# Designing a nanobody against transcription factor E

The target is the HTH TFE/IIEalpha-type domain of transcription factor E from Haloarcula marismortui.

Target sequence: EDPVIQKYLHELVGPKGMPVAAAPPDGEVTDEELAEELGLELNDVRRALFILYENDLATYRRLRDEDSGWLTYLWTFQYEKIP

Starting nanobody, numbered sequentially along the chain: ELQLVESGGGLVQAGGSLTVSCAASGFTSDFSPSGWSRQAPGKERELVAGIDWLGNPYYADTVKGRFTISRDNAKNTLYLQMNSLKPEDTAMYYCAREYLSDTPGSKRTFYWGQGTQVTVSG

The two are predicted to dock like this:
Amino acid sequence: EDPVIQKYLHELVGPKGMPVAAAPPDGEVTDEELAEELGLELNDVRRALFILYENDLATYRRLRDEDSGWLTYLWTFQYEKIP
Amino acid sequence: ELQLVESGGGLVQAGGSLTVSCAASGFTSDFSPSGWSRQAPGKERELVAGIDWLGNPYYADTVKGRFTISRDNAKNTLYLQMNSLKPEDTAMYYCAREYLSDTPGSKRTFYWGQGTQVTVSG
Repeated sequence: EDPVIQKYLHELVGPKGMPVAAAPPDGEVTDEELAEELGLELNDVRRALFILYENDLATYRRLRDEDSGWLTYLWTFQYEKIP
Repeated sequence: ELQLVESGGGLVQAGGSLTVSCAASGFTSDFSPSGWSRQAPGKERELVAGIDWLGNPYYADTVKGRFTISRDNAKNTLYLQMNSLKPEDTAMYYCAREYLSDTPGSKRTFYWGQGTQVTVSG
């Protein structure tokens, strides 16, 4: 939205991560859902989410699969924290 | 070709320690979840320990504080250090690793090894 914010996001996540950063969905989303919606490789989505998380621009809650015990992460974007 | 090969199992006395290893080949992603499950005779398979794609380890309550999972990405090898072993830890230990296709929109797929036997006597 703000050109300064867009440049900041681009510098953080790079050109491959910008599709993830540029149009955050409302509410919670999984990495698989983002990859499908954006037509991206899951690894690229995860890389971008990790960068956003490390910069306090995304947070998650854990969801345990009751059959396998493996964890899935539900992500929420937190762009109101950008100065 | 994708392979997961477990090793390091064996017979150990109660209270002892053992490390099991899982060598992977054909897996190329840095962000693959990995983990260990076990299955004792007559029991259901249970998750023992995992490392999620963010690199955070997690453990079943039955092994927390005794087992440590780790991964060496340079060697493409997953480890489970088992300390203070009990007879109820006796099981076949299986490693698992997520395979990430480079096809956009692909679903997660988990690949399993054939297992290594750990037997705790005493």

None of these binders has been made or tested, so every structure and binding effect is a prediction.

1. Phe31Gln/Pro33Lys/Gly35Trp/Phe110Ile is predicted to bind worse than the starting design, which remains the reference. Originally, binder Phe31 lies against target Arg47 and hydrogen-bonds to Arg46 through its backbone, while binder Pro33 and Phe110 rest on target Trp70, which Gly35 only grazes. The candidate cannot be placed reliably, so its new contacts are unknown.

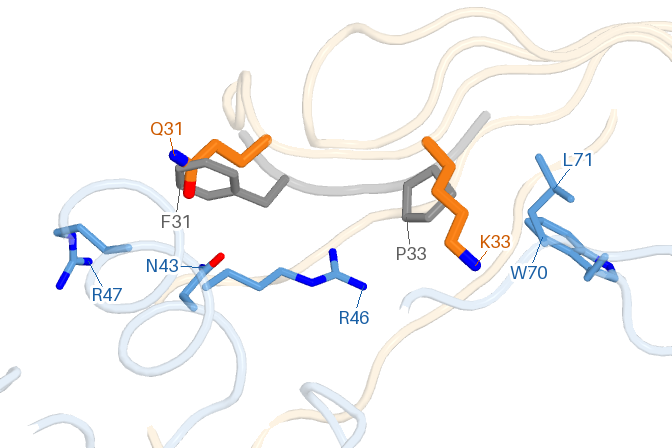
Phe31Gln/Pro33Lys near target Arg46, Arg47 and Trp70, with old side chains gray, new ones orange and target residues blue. Each close-up shows one of several predicted models, with close polar atoms joined by dashes; only those that persist from model to model count as bonds in the text.

2. Ser29Gly/Phe31Leu/Asp52Tyr/Tyr58Gly gives a predicted loss and is dropped. In the reference, binder Ser29 and Asp52 hydrogen-bond to target Asn43 and Tyr73, and binder Tyr58 meets target Leu71. The glycines remove interacting side chains, which may contribute, but no dependable binding geometry emerges.

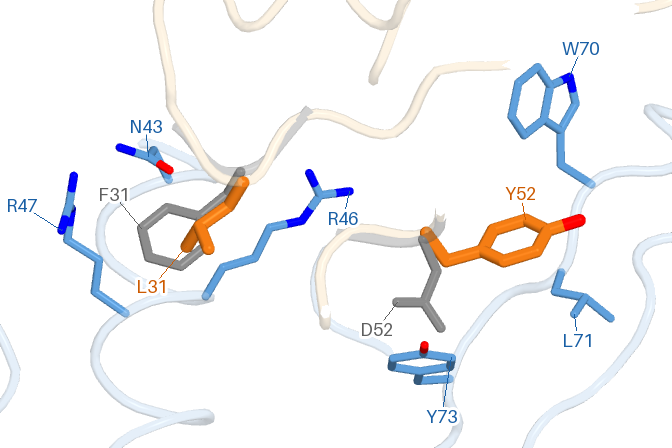
Asp52Tyr/Phe31Leu with target Arg46, Arg47 and Tyr73.

3. Leu100Ile/Asp102Gly leaves predicted affinity about the same and is not kept. Binder Ile100 retains leucine's contact with target Asn43 but loses Leu42. Position 102 only brushes target Glu41 with either residue, suggesting little is at stake there.

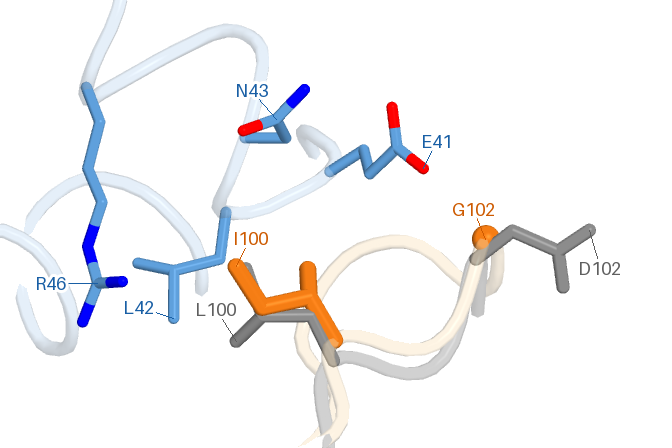
Leu100Ile/Asp102Gly beside target Glu41, Leu42 and Asn43.

4. Asn56Tyr is predicted to strengthen binding and becomes the reference. In the binder's CDR2 loop, asparagine hardly reaches target Tyr60, whereas tyrosine lies against Arg62 and Leu71. Its broad ring probably suits the nonpolar parts of those side chains. Binder Tyr58 also gains a hydrogen bond to the target's Leu71 backbone.

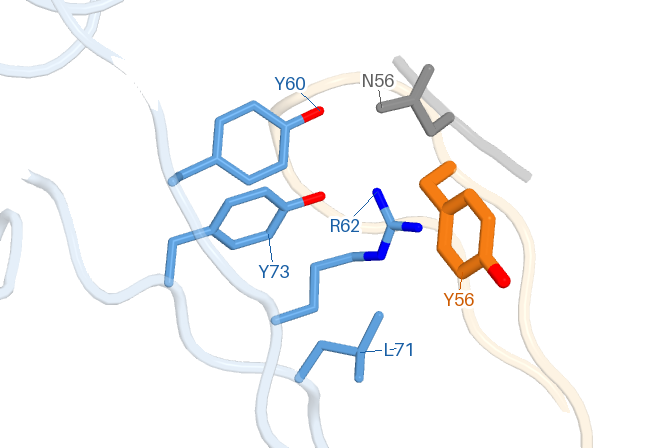
Asn56Tyr among target Tyr60, Arg62 and Leu71.

5. Trp53Asp/Tyr58Val brings a large predicted loss and is discarded. In the reference, binder Trp53 hydrogen-bonds to target Asp31 and contacts Arg46 and Trp75, while binder Tyr58 spans target Arg64, Trp70 and Leu71. The new placement is uncertain, but losing both aromatic surfaces and putting an acid near Asp31 are plausible costs.

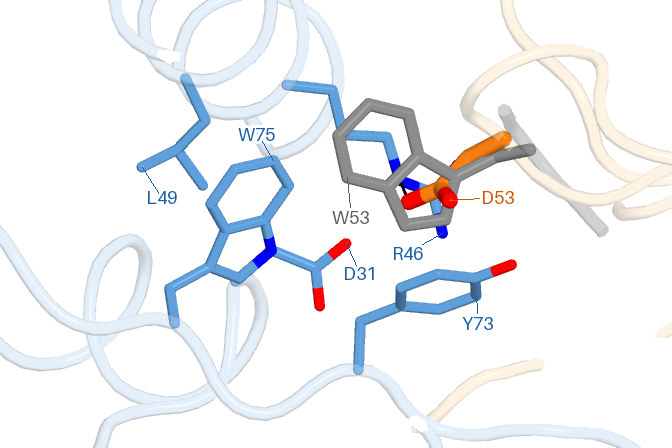
Trp53Asp with target Asp31, Arg46 and Trp75.

6. With Glu98Lys/Phe110Ile, predicted affinity decreases sharply, so the reference stands. Glu98, in the binder's CDR3, normally forms a salt bridge with target Arg46, which lysine would be expected to repel. However, the binder's contact with target Trp70 through Phe110 may also suffer, and the modelled complex is too uncertain to tell.

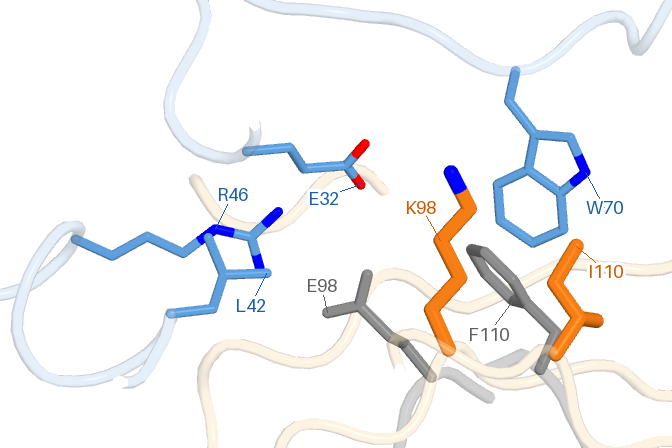
Glu98Lys/Phe110Ile near target Arg46 and Trp70.

7. The predicted effect of Tyr56Phe/Tyr58His/Ala96Val/Arg108Ile is roughly neutral, and the reference is unchanged. Binder positions 56 and 96 loosen their contacts, and His58 lacks tyrosine's hydrogen bond to target Leu71. In possible compensation, binder Ile108 touches target Leu42 and removes a positive charge near Arg46.

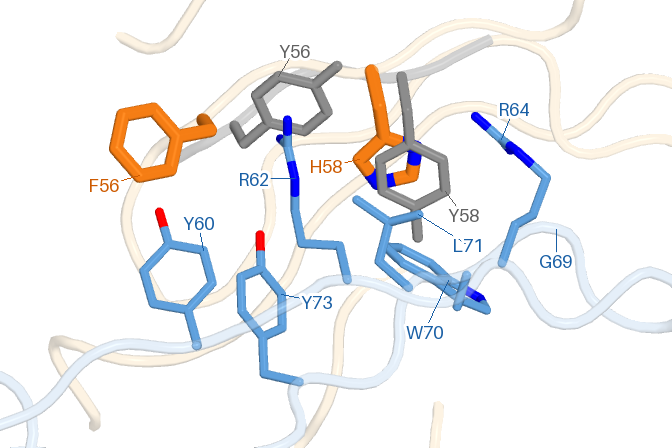
Tyr58His/Tyr56Phe alongside target Arg62, Trp70 and Leu71.

8. Phe31Gln/Pro33Gln/Tyr56Gln/Phe110Ile is predicted to bind about as well as the reference and is set aside. Binder Gln31 gives up target Arg47 and Phe50, and Gln56 loses tyrosine's packing. Meanwhile, binder Gln33 hydrogen-bonds to the target's Leu71 backbone, and binder Asp52 gains a salt bridge with target Arg62. These changes may cancel out.

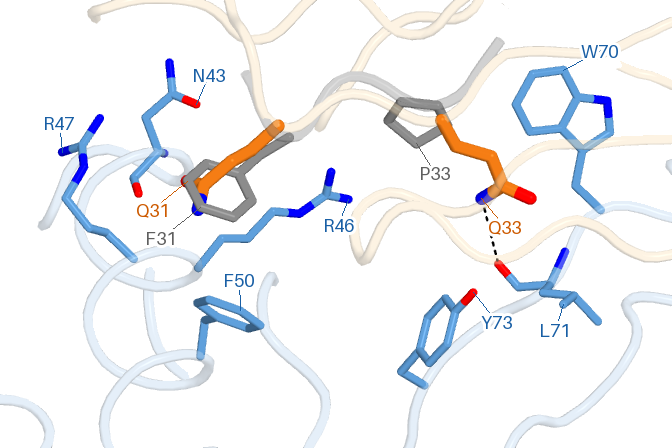
Phe31Gln/Pro33Gln with target Arg47, Phe50, Trp70 and Leu71.

9. Glu98Asn is predicted to weaken binding and is rejected. The shorter, neutral asparagine cannot form glutamate's salt bridge with target Arg46. Although the candidate has no trustworthy placement, this single mutation suggests that the charge pair matters.

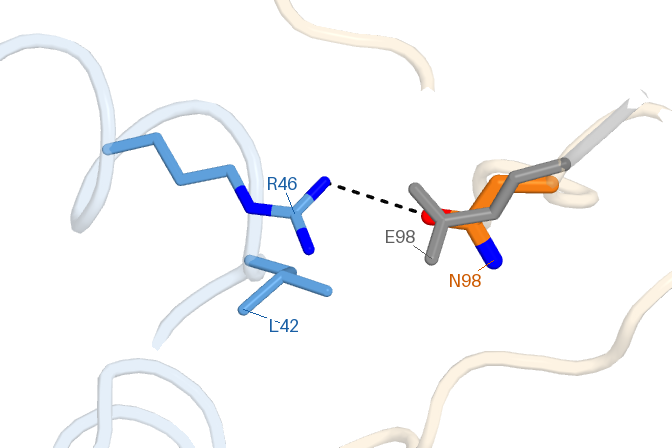
Glu98Asn beside target Leu42 and Arg46.

10. Pro33Glu/Pro104Asn produces a large predicted gain, and both mutations carry forward. In the binder's CDR1, Glu33 keeps proline's contact with target Trp70, adds Leu71, and hydrogen-bonds to Tyr73 and the Leu71 backbone. Binder Asn104 loses proline's contacts with target Gly39 and Leu40. Glutamate's reach toward the target's strand is the more visible explanation, but neither mutation is tried alone.

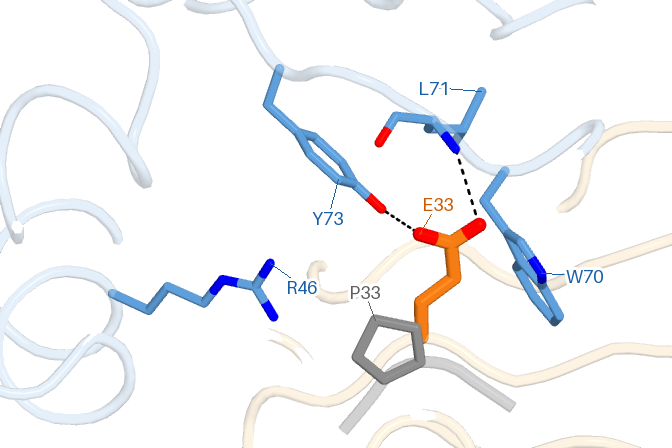
Pro33Glu among target Trp70, Leu71 and Tyr73.

11. With Ser32Glu/Trp53Phe/Leu100Ile/Thr103Gly, predicted affinity increases, making this candidate the reference. Binder Gly103 and Asn104 gain backbone hydrogen bonds to target Glu41, perhaps because glycine lets CDR3 bend closer. Binder Phe53 still meets target Arg46, Tyr73 and Trp75 but loses Asp31, Leu49 and Phe50. Contacts at binder positions 32 and 100 are unchanged, and the credit belongs to the set.

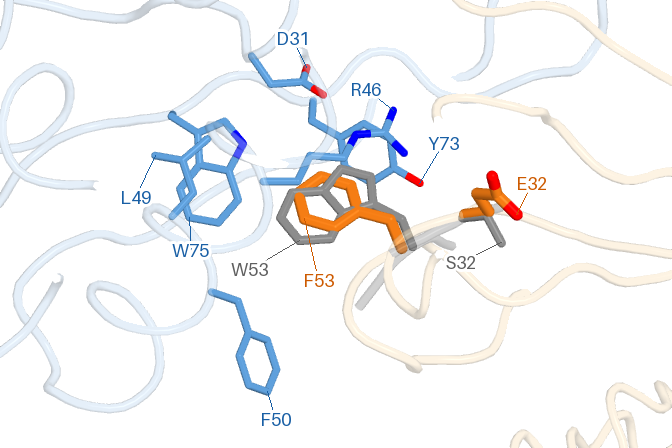
Trp53Phe/Ser32Glu near target Arg46, Tyr73 and Trp75.

12. Ser29Gly/Ser34Gly/Tyr56Leu/Arg108Thr has a strongly negative predicted effect and is dropped. Binder Gly29 loses the hydrogen bond to target Asn43, and Leu56 loses those to target Tyr53 and Arg62. Binder Thr108 hydrogen-bonds to target Glu32 but cannot reproduce arginine's salt bridge. Position 34 stays marginal, so the other losses probably add up.

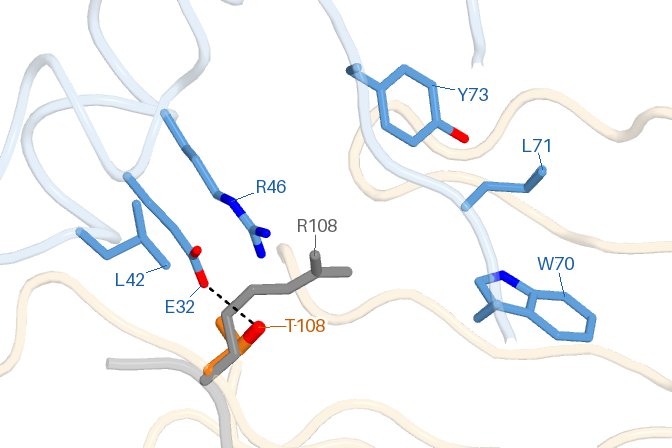
Arg108Thr with target Glu32, Leu42 and Leu71.

13. Ala96Ile/Gly103Asn is predicted to bind far worse and is not adopted. Binder Ile96 still touches target Trp70, but Asn103 loses the backbone hydrogen bond to target Glu41, and binder Glu33 lets go of target Leu71. Extra bulk at either site may shift the fit.

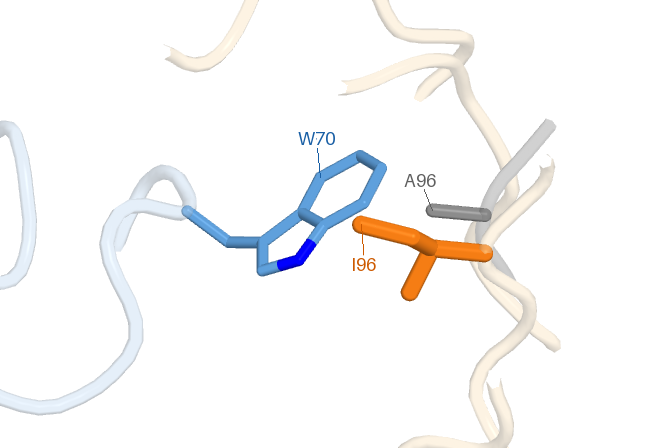
Ala96Ile beside target Trp70.

14. Glu98Tyr causes a large predicted loss, leaving the reference in place. Tyrosine only skims target Asn43 and Arg46, and the original salt bridge disappears. Binder Glu33 now pairs with Arg46 but loses its hold on target Leu71, apparently a poor exchange.

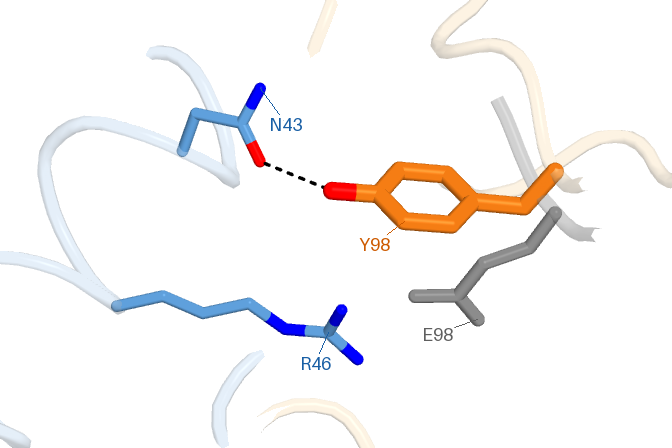
Glu98Tyr near target Asn43 and Arg46.

15. For Gly103Arg, the predicted effect is negative, and glycine stays. Arginine might seem a natural partner for target Glu41, yet it finds no lasting contact and the backbone hydrogen bond is lost. Loop shape probably matters more here than charge.

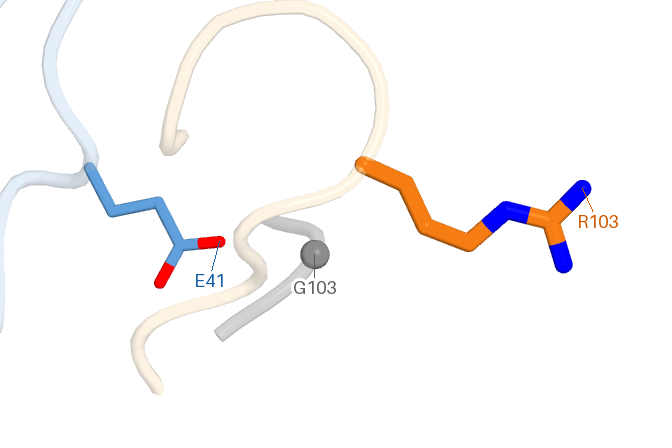
Gly103Arg with target Glu41.

16. Gly103Ser/Asn104Pro is predicted to weaken binding greatly and is discarded. Binder positions 103, 104 and 105 all lose their backbone hydrogen bonds to target Glu41. Proline has no backbone NH to donate and serine is less flexible than glycine, so either could disrupt the loop.

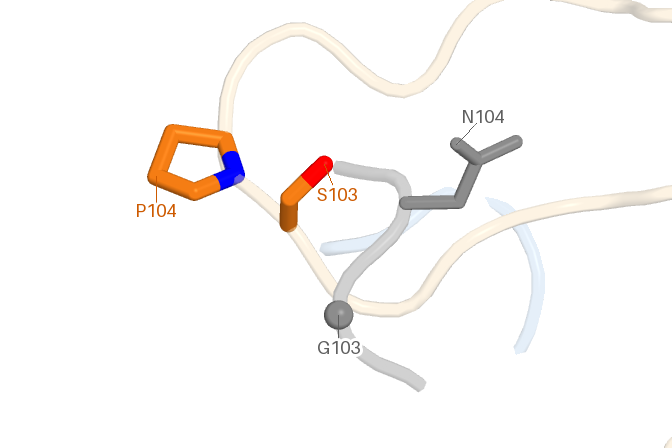
Asn104Pro/Gly103Ser, with the old binder overlaid on the new pose and no target residue near enough to draw.

The best design is candidate 11, carrying Ser32Glu/Pro33Glu/Trp53Phe/Asn56Tyr/Leu100Ile/Thr103Gly/Pro104Asn. It is predicted to bind far better than the start, with a confidently modelled interface.

Final sequence: ELQLVESGGGLVQAGGSLTVSCAASGFTSDFEESGWSRQAPGKERELVAGIDFLGYPYYADTVKGRFTISRDNAKNTLYLQMNSLKPEDTAMYYCAREYISDGNGSKRTFYWGQGTQVTVSG

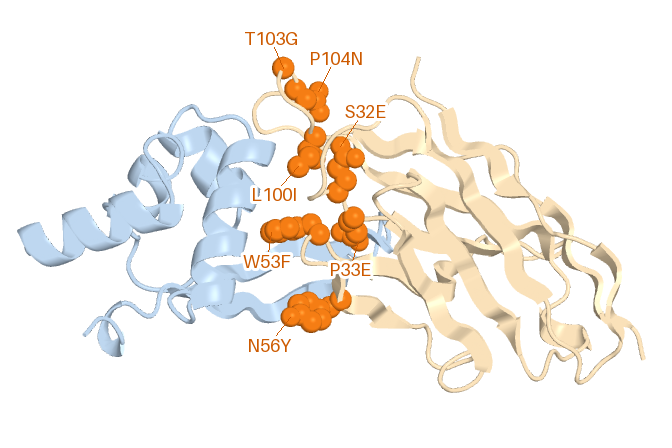
The final complex, with the target pale blue, the binder pale orange and side chains that differ from the start as orange spheres.

Against this target, the predictions most clearly favor binder Glu98 opposite target Arg46, and Gly103 in a loop that offers its backbone to target Glu41. They also favor Tyr56 near target Tyr53 and Arg62, although some combinations replace it without a net predicted loss.

Evidence from combined mutations supports binder Glu33 for hydrogen bonds to target Leu71 and Tyr73, aromatic rings at binder positions 53 and 58, and binder Ser29 and Arg108 as partners for target Asn43 and Glu32. The predictions argue against removing or reversing the charge at binder position 98, adding a side chain at 103, or stripping away the aromatic surfaces of CDR2.